Design review of an antibody Fv against Alba

The target is the DNA/RNA-binding protein Alba from Nitrososphaerota.

Target sequence: MTRPPNIVFIGKKPILTYVNATLTLLANEPTVIIKARGNSITAAVDVSQMIVKRMNAVGYKVSGVRIFSERLESKDGKERNVSTIEVDVSRSQND

Starting Fv, numbered sequentially along each chain: VH: QVQLQESGPGLVKPSETLSLTCTVSGFSVSKYFWHWVRQAPGKGLEWLGVILPRGLKAYNTPFTSRLTISVDTSKNQFSLKLSSVTAADTAVYYCARLALRENSHWGQGTLVTVSS VL: EIVLTQSPDFQSVTPKEKVTITCRASQSVGNLLHWYQQKPDQSPKLLIKHASTLLSGIPSRFSGSGSGTDFTLTINSLEAEDAATYYCQQPFIIEPTFGQGTKLEIK

Folding the sequences together gives this model.
């Protein structure tokens, strides 16, 4: 499967891993999407806020949030609804 | 082989601006994260700030009103200006590429003394 | 803001002894913890990245362990050249922080 180059998928790694990945992508992308499901949703918000609190003075902000439900296959073979968040982090269009 | 070298005046008068330049060789300044770190005599390492590609910057909170970090890609350099200095700003100043996934690289350090 | 606290601040040690230095983070950093050595009048030198990965050219007597909030640097058989100050560091790009340092001296 092809991944968009500007998405950070939150998993079970340390939160700073995702913060640093997001900052690395922001060096080359105008907007980075932090995506998480289920129990990882809180971490997506935390990653975005760690960046924005330190970078707000240079114009970084949460520029969009999407909340939805996905129908995904669980390990037992059944489909279940899973809560999903996407948090957009971008710099205002000074560039 | 990546090398960093600090340059600038070793003596600065109180209330003036401390200005240092780091010259990067063996690598493009526009491709990495570049830090300034200082160390007062006999004290520990104090991070000052970072500049990232596309002009992204972050400063250590106590320095946000006095510190400017900038890049000159034509000279492959990045720079530090610290305004309104006092004796408390006397330190060895390092430019560095701090390790994220690769090795770190540090300049040799330059002592800046703030004195009349 | 992630505060790193090292222990001890200072240790006087005999050659060939085992030395242990600890670093505690105020919040979990996973394995994202580096160790530096700084000898007098020199810039810091990276010894260990990601808690336990020894850099090329660093003697095998150095090792690192830990994850989360508690980390350890070990020197298994101290050499005279290991007299230095050691710093832990967490590598958050826009706010890296250093421990206060641990100075090792030879008895």
């Amino acid at each position: 499967m092809t991944r968009p180059p500007n998405i950070v998928f939150i998993g079970k790694k340390p939160i700073l891993t995702y913060v640093n990945a997001t900052l690395t992508l922001l060096a080359n992308e105008p907007t980075v999407i932090i995506k998480a499901r289920g129990n990882s949703i809180t971490a997506a918000v935390d990653v975005s806020q760690m960046i924005v609190k330190r970078m707000n003075a240079v114009g970084y902000k949460v520029s969009g949030v999407r909340i939805f439900s996905e129908r995904l296959e669980s390990k037992d073979g059944k489909e279940r609804n899973v809560s999903t968040i996407e948090v957009d982090v971008s710099r205002s269009q000074n560039d | 082989q990546v090398q960093l070298q600090e340059s600038g005046p070793g003596l600065v008068k109180p209330s003036e601006t401390l200005s240092l330049t780091c010259t990067v060789s063996g690598f493009s300044v526009s491709k990495y994260f570049w830090h300034w770190v200082r160390q007062a005599p006999g004290k520990g390492l104090e991070w000052l700030g970072v500049i990232l590609p596309r002009g992204l910057k972050a400063y250590n909170t106590p320095f946000t009103s006095r510190l400017t970090i900038s890049v000159d890609t034509s000279k492959n350099q990045f720079s530090l200006k610290l305004s309104s200095v006092t004796a408390a700003d006397t330190a060895v100043y390092y430019c560095a590429r701090l390790a994220l996934r690769e090795n770190s690289h540090w300049g040799q350090g330059t002592l800046v003394t703030v004195s009349s | 803001e992630i505060v790193l606290t090292q222990s001890p601040d200072f240790q006087s040690v005999t050659p060939k002894e085992k030395v242990t230095i600890t670093c505690r983070a105020s919040q979990s950093v996973g394995n994202l913890l580096h160790w530096y050595q700084q000898k007098p009048d020199q810039s810091p030198k990276l010894l260990i990245k990601h808690a336990s990965t020894l850099l090329s050219g660093i003697p095998s007597r150095f090792s690192g362990s830990g994850s989360g909030t508690d980390f350890t640097l070990t020197i298994n058989s101290l050499e005279a050249e290991d007299a230095a100050t050691y710093y832990c560091q967490q590598p958050f790009i826009i706010e890296p922080t250093f421990g206060q340092g641990t100075k090792l001296e030879i008895k």

All structures and binding effects described here are computed, and none is measured.

The first variant puts glutamate in place of light-chain Leu32 and proline in place of light-chain Glu95. The predicted consequence for complex formation is a large loss. Leu32 lies against target Leu16 and Thr17, and Glu95 forms a salt bridge with target Arg54. The variant has no reliable pose, but adding charge beside a leucine and removing an ion pair could both be costly.

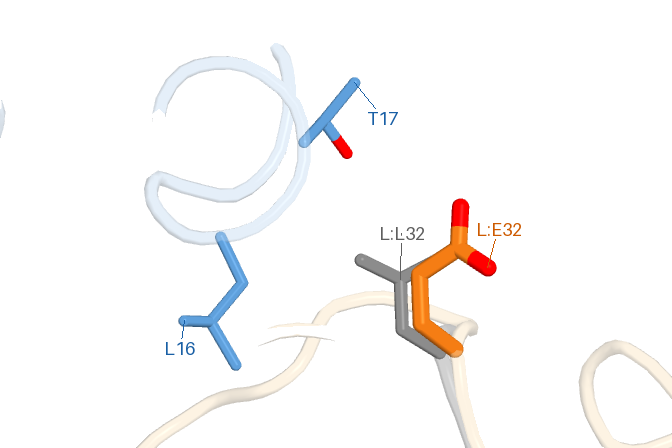
Glutamate in place of light-chain Leu32, overlaid on the baseline pose, with the old side chain gray, the new one orange and target Leu16 and Thr17 blue. Dashes in these pictures mark polar contacts in a single prediction; a bond that most other predictions lack is treated as absent in the text.

With tryptophan in place of light-chain Val29 and serine in place of light-chain Ile94, predicted affinity stands far below the baseline. Val29 touches target Leu16, while Ile94 covers target Leu23, Arg54 and Met55. No dependable complex emerges. Serine may leave that largely nonpolar patch uncovered, or tryptophan may be too bulky.

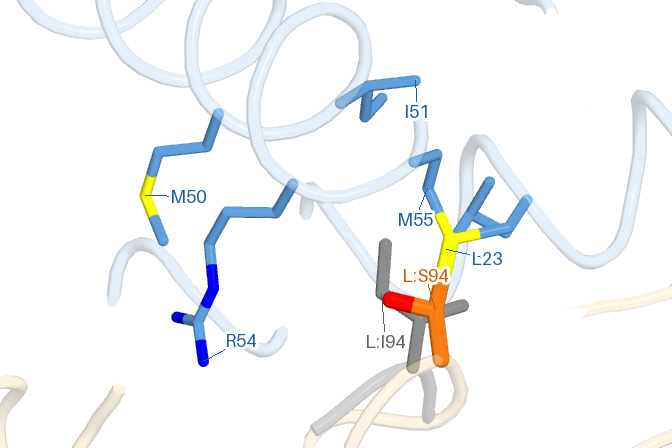
Serine in place of light-chain Ile94, near target Leu23, Arg54 and Met55.

Once methionine stands in place of heavy-chain Leu56, glutamine in place of heavy-chain Lys57 and asparagine in place of light-chain Leu32, the Fv is predicted to bind more tightly. Position 56 keeps target Tyr60 but trades Leu26 and Met55 for Gly59 and Arg91. Where lysine only grazed the target, Gln57 makes a backbone-to-backbone hydrogen bond with target Asn56. These contacts may outweigh losses on the light chain, where Asn32 merely brushes target Thr17. All three substitutions enter the baseline.

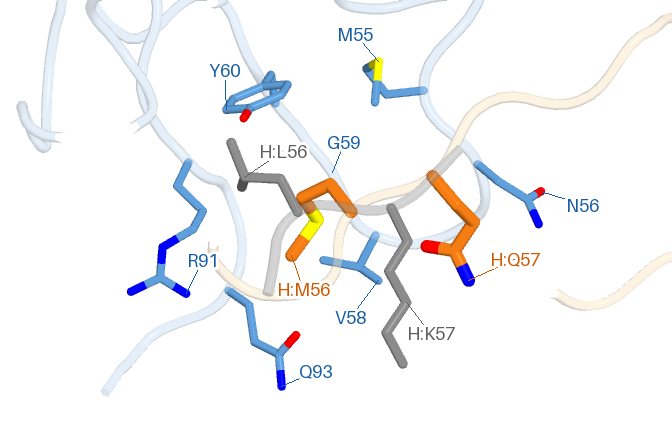
Methionine and glutamine in place of heavy-chain Leu56 and Lys57, near target Asn56, Gly59, Tyr60 and Arg91.

The bottom line on isoleucine in place of both light-chain Ser28 and Gly30, with valine in place of light-chain Asn32, is much poorer predicted binding. The original residues only skim target Pro14 and Thr17, and the variant cannot be placed with confidence. Three beta-branched side chains, one replacing a flexible glycine, may distort the loop.

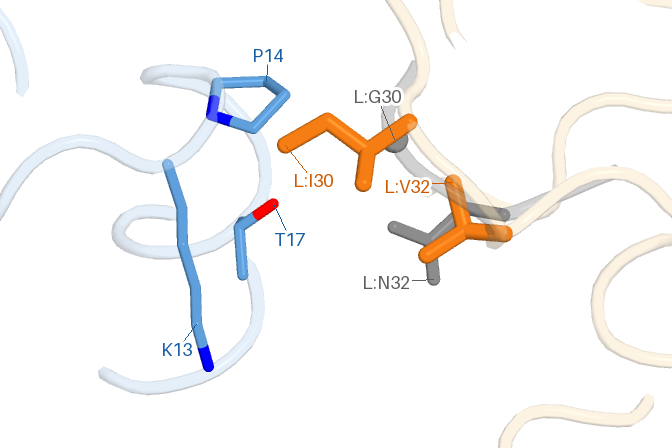
Valine and isoleucine in place of light-chain Asn32 and Gly30, overlaid on the baseline pose near target Pro14 and Thr17.

Provided isoleucine is in place of light-chain Phe92 and aspartate in place of light-chain Glu95, the Fv's hold is expected to tighten. Phe92 meets target Leu16, Thr17 and Asn20, whereas Ile92 meets only Leu16. Asp95 keeps the salt bridge to target Arg54 and also rests against it. The pose shifts, bringing heavy-chain Arg54 onto target Ala27, Asn28 and Pro30, so the smaller side chains may let the whole Fv seat better. Both are carried forward.

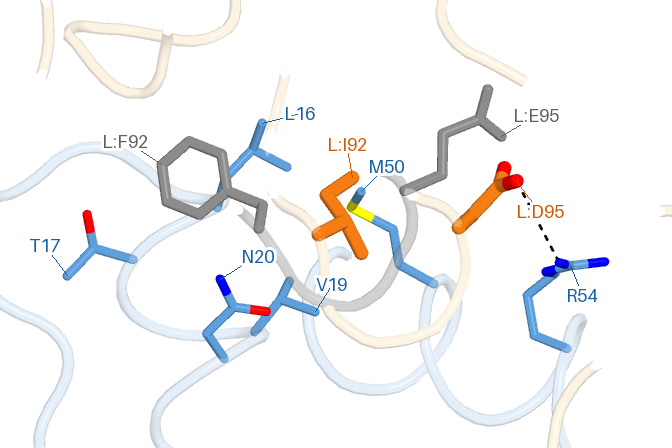
Isoleucine and aspartate in place of light-chain Phe92 and Glu95, near target Leu16 and Arg54.

Restoring leucine in place of heavy-chain Met56 and phenylalanine in place of light-chain Ile92 brings a large predicted loss in complex formation. Leucine keeps target Met55 and Tyr60 but misses Leu26 and Ala27, which methionine reaches in the current baseline. Phenylalanine adds target Val19, while heavy-chain Arg54 loses a backbone hydrogen bond to target Tyr60. Methionine's reach may matter, though the two effects cannot be separated.

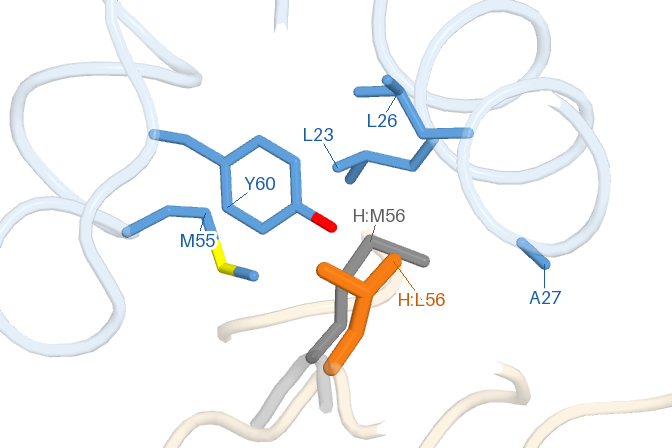
Leucine in place of heavy-chain Met56, near target Leu26, Ala27, Met55 and Tyr60.

With leucine in place of both heavy-chain Gln57 and light-chain Val29, and threonine in place of light-chain Pro96, computed affinity stands above the baseline. Leu57 lies on target Val58 as glutamine did, plausibly a better match for that nonpolar side chain. Position 29 eases away from target Leu16, and position 96 has no lasting contact either way, so the contacts explain the gain only partly. All three join the baseline.

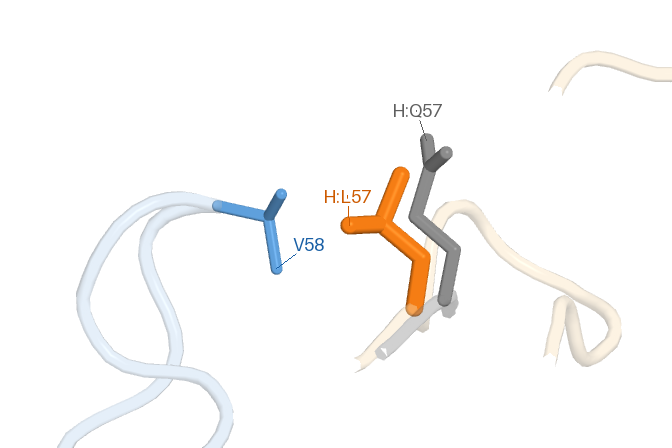
Leucine in place of heavy-chain Gln57, beside target Val58.

Once valine is in place of both heavy-chain Leu100 and light-chain Ile92, with serine in place of light-chain Asp95, the Fv is predicted to bind about as before. The valines preserve contact with target Asn20 and Leu16 respectively, while serine gives up the salt bridge to target Arg54. That bridge may be dispensable, unless the valines compensate. The baseline is unchanged.

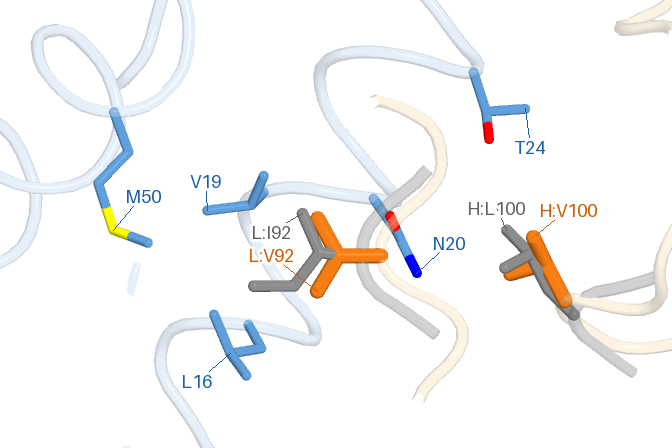
Valine in place of light-chain Ile92 and heavy-chain Leu100, near target Leu16 and Asn20.

For glutamate in place of heavy-chain Leu52 and valine in place of heavy-chain Arg54, the bottom line is much poorer computed binding. Leu52 has no persistent contact, but the arginine runs along target Ala27 through Pro30 and makes backbone hydrogen bonds to target Tyr60 and Arg91. The variant finds no convincing pose. Valine is probably too short for that span, and glutamate may bring charge into nonpolar surroundings.

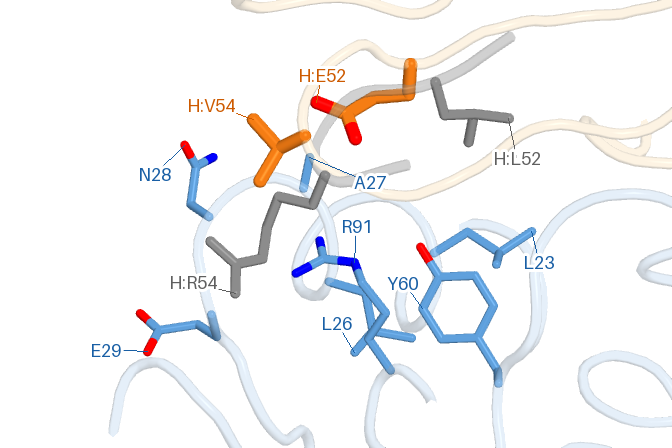
Valine and glutamate in place of heavy-chain Arg54 and Leu52, near target Leu23, Ala27, Asn28 and Tyr60.

Given valine in place of heavy-chain Phe33, tyrosine in place of heavy-chain Arg54 and histidine in place of light-chain Asn32, the hold is expected to loosen greatly. Phe33 sits on target Thr24, the arginine spans target Ala27 through Pro30, and Asn32 now hydrogen-bonds to target Thr17. Without a trustworthy pose, disruption at any of these sites could be responsible.

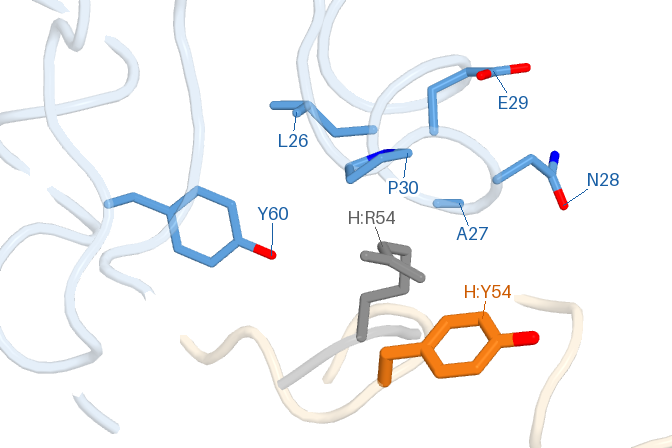
Tyrosine in place of heavy-chain Arg54, overlaid on the baseline pose near target Leu26 through Pro30.

Methionine in place of heavy-chain Pro53 and glycine in place of light-chain Ile93 produce a large modelled loss in complex formation. Pro53 touches target Ala27, while Ile93 lies on target Asn20 and Leu23 and makes a backbone hydrogen bond to that asparagine. The new binding mode is uncertain. Both substitutions could make their loops floppier, and glycine removes a packing side chain altogether.

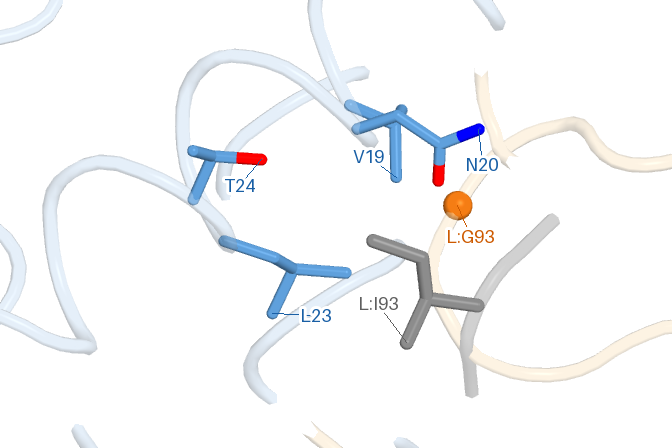
Glycine in place of light-chain Ile93, overlaid on the baseline pose near target Asn20 and Leu23.

With aspartate in place of heavy-chain Phe33 and valine in place of light-chain Leu29, predicted affinity falls far below the baseline. Phe33 covers target Thr24, whereas Leu29 only grazes target Pro14 and Leu16. No reliable pose results. Since earlier baselines tolerate Val29, exchanging the aromatic ring for a short acid is the likelier cause.

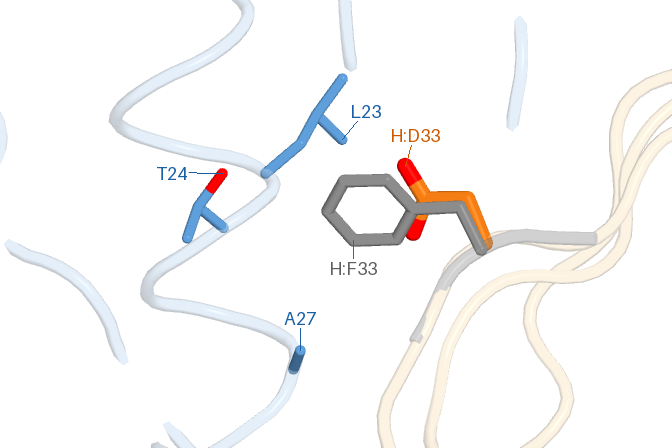
Aspartate in place of heavy-chain Phe33, overlaid on the baseline pose near target Leu23, Thr24 and Ala27.

Once tyrosine is in place of light-chain Gly30 and threonine in place of light-chain Ala51, the Fv is predicted to bind much more loosely. Tyrosine turns a glancing contact with target Pro14 into full packing, and position 51 still has no regular target partner. However, light-chain Asn32 loses its hydrogen bond to target Thr17, suggesting that the added bulk disturbs the loop.

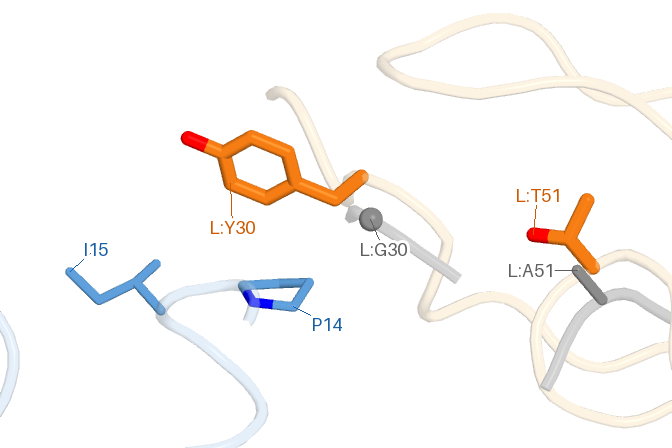
Tyrosine and threonine in place of light-chain Gly30 and Ala51, with target Pro14 and Ile15.

The bottom line on methionine in place of heavy-chain Phe33 and valine in place of light-chain Ile93 is far poorer predicted binding. The originals cover target Thr24, Asn20 and Leu23 along one helix. Although both replacements remain hydrophobic, the complex cannot be modelled confidently, which suggests that shape matters at one or both positions.

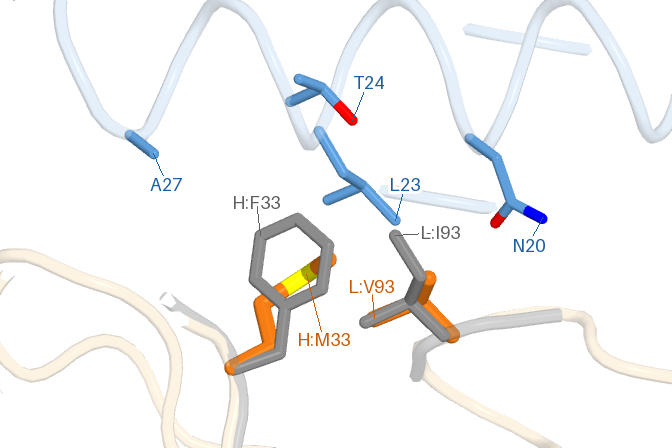
Valine in place of light-chain Ile93 and methionine in place of heavy-chain Phe33, overlaid on the baseline pose near target Asn20, Leu23 and Thr24.

Provided phenylalanine is in place of heavy-chain Leu100 and proline in place of light-chain Leu29, the hold is expected to loosen. Phenylalanine keeps target Asn20 and adds Thr17, while proline skims target Pro14 and Leu16 as leucine does. The contacts do not explain the decline.

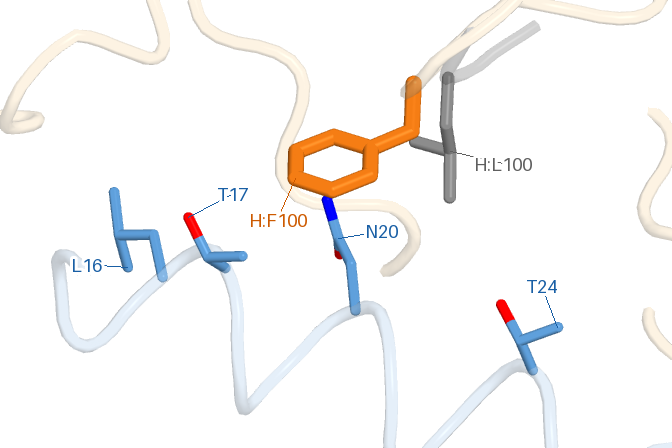
Phenylalanine in place of heavy-chain Leu100, near target Thr17 and Asn20.

Histidine in place of heavy-chain Tyr32 and methionine in place of heavy-chain Leu52 yield a predicted gain in complex formation. Neither original has a stable target contact, and of the replacements only Met52 brushes target Met55, so the benefit is probably indirect. Heavy-chain Phe33 gains target Ala27 as heavy-chain Met56 releases it. Heavy-chain Arg54 gains a hydrogen bond to the backbone of target Leu26, giving up its packing on Pro30 and its bond to Tyr60. Both substitutions are kept.

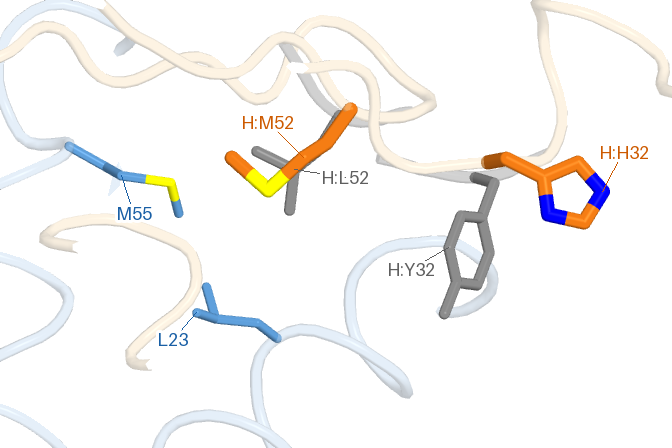
Methionine and histidine in place of heavy-chain Leu52 and Tyr32, with target Leu23 and Met55.

This variant is the best overall, with far better predicted binding than the starting Fv. It carries heavy-chain His32, Met52, Met56 and Leu57, and light-chain Leu29, Asn32, Ile92, Asp95 and Thr96.

Final sequence: VH: QVQLQESGPGLVKPSETLSLTCTVSGFSVSKHFWHWVRQAPGKGLEWLGVIMPRGMLAYNTPFTSRLTISVDTSKNQFSLKLSSVTAADTAVYYCARLALRENSHWGQGTLVTVSS VL: EIVLTQSPDFQSVTPKEKVTITCRASQSLGNNLHWYQQKPDQSPKLLIKHASTLLSGIPSRFSGSGSGTDFTLTINSLEAEDAATYYCQQPIIIDTTFGQGTKLEIK

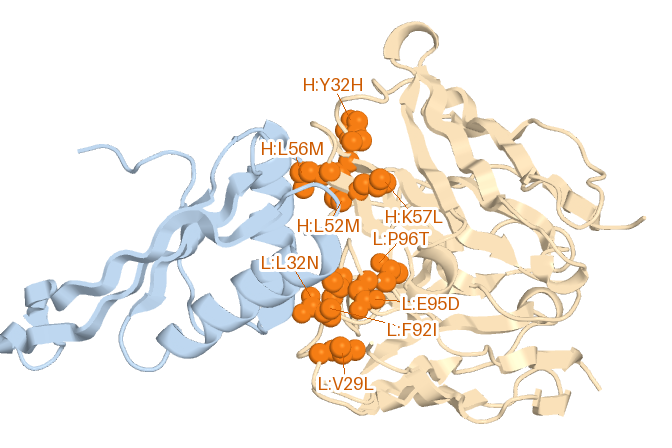
The final complex, with the target pale blue, the Fv pale orange and side chains that differ from the start as orange spheres.

The predictions favor closely fitted nonpolar side chains over Alba's helices. On the light chain, that means a compact branched residue at 92 against target Leu16, isoleucine at 93 against target Asn20 and Leu23, and isoleucine at 94 among target Leu23, Ile51, Arg54 and Met55. On the heavy chain, it means Phe33 and Pro53 over target Thr24 and Ala27, a flexible methionine at 56 reaching target Leu26, Met55 and Tyr60, and leucine at 57 on target Val58.

Around that core, they favor the long heavy-chain Arg54 bonding to the backbone of target Leu26 and Glu29, light-chain Asn32 bonding to target Thr17, and backbone hydrogen bonds from the third light-chain loop to target Asn20 and Arg54. Aspartate at light-chain 95 suits target Arg54 but may be optional. The predictions disfavor shrinking heavy-chain Phe33 or Arg54, trimming light-chain Ile93 or Ile94, and adding bulk at light-chain Gly30. Every variant combines substitutions, so each preference for a single position remains an inference.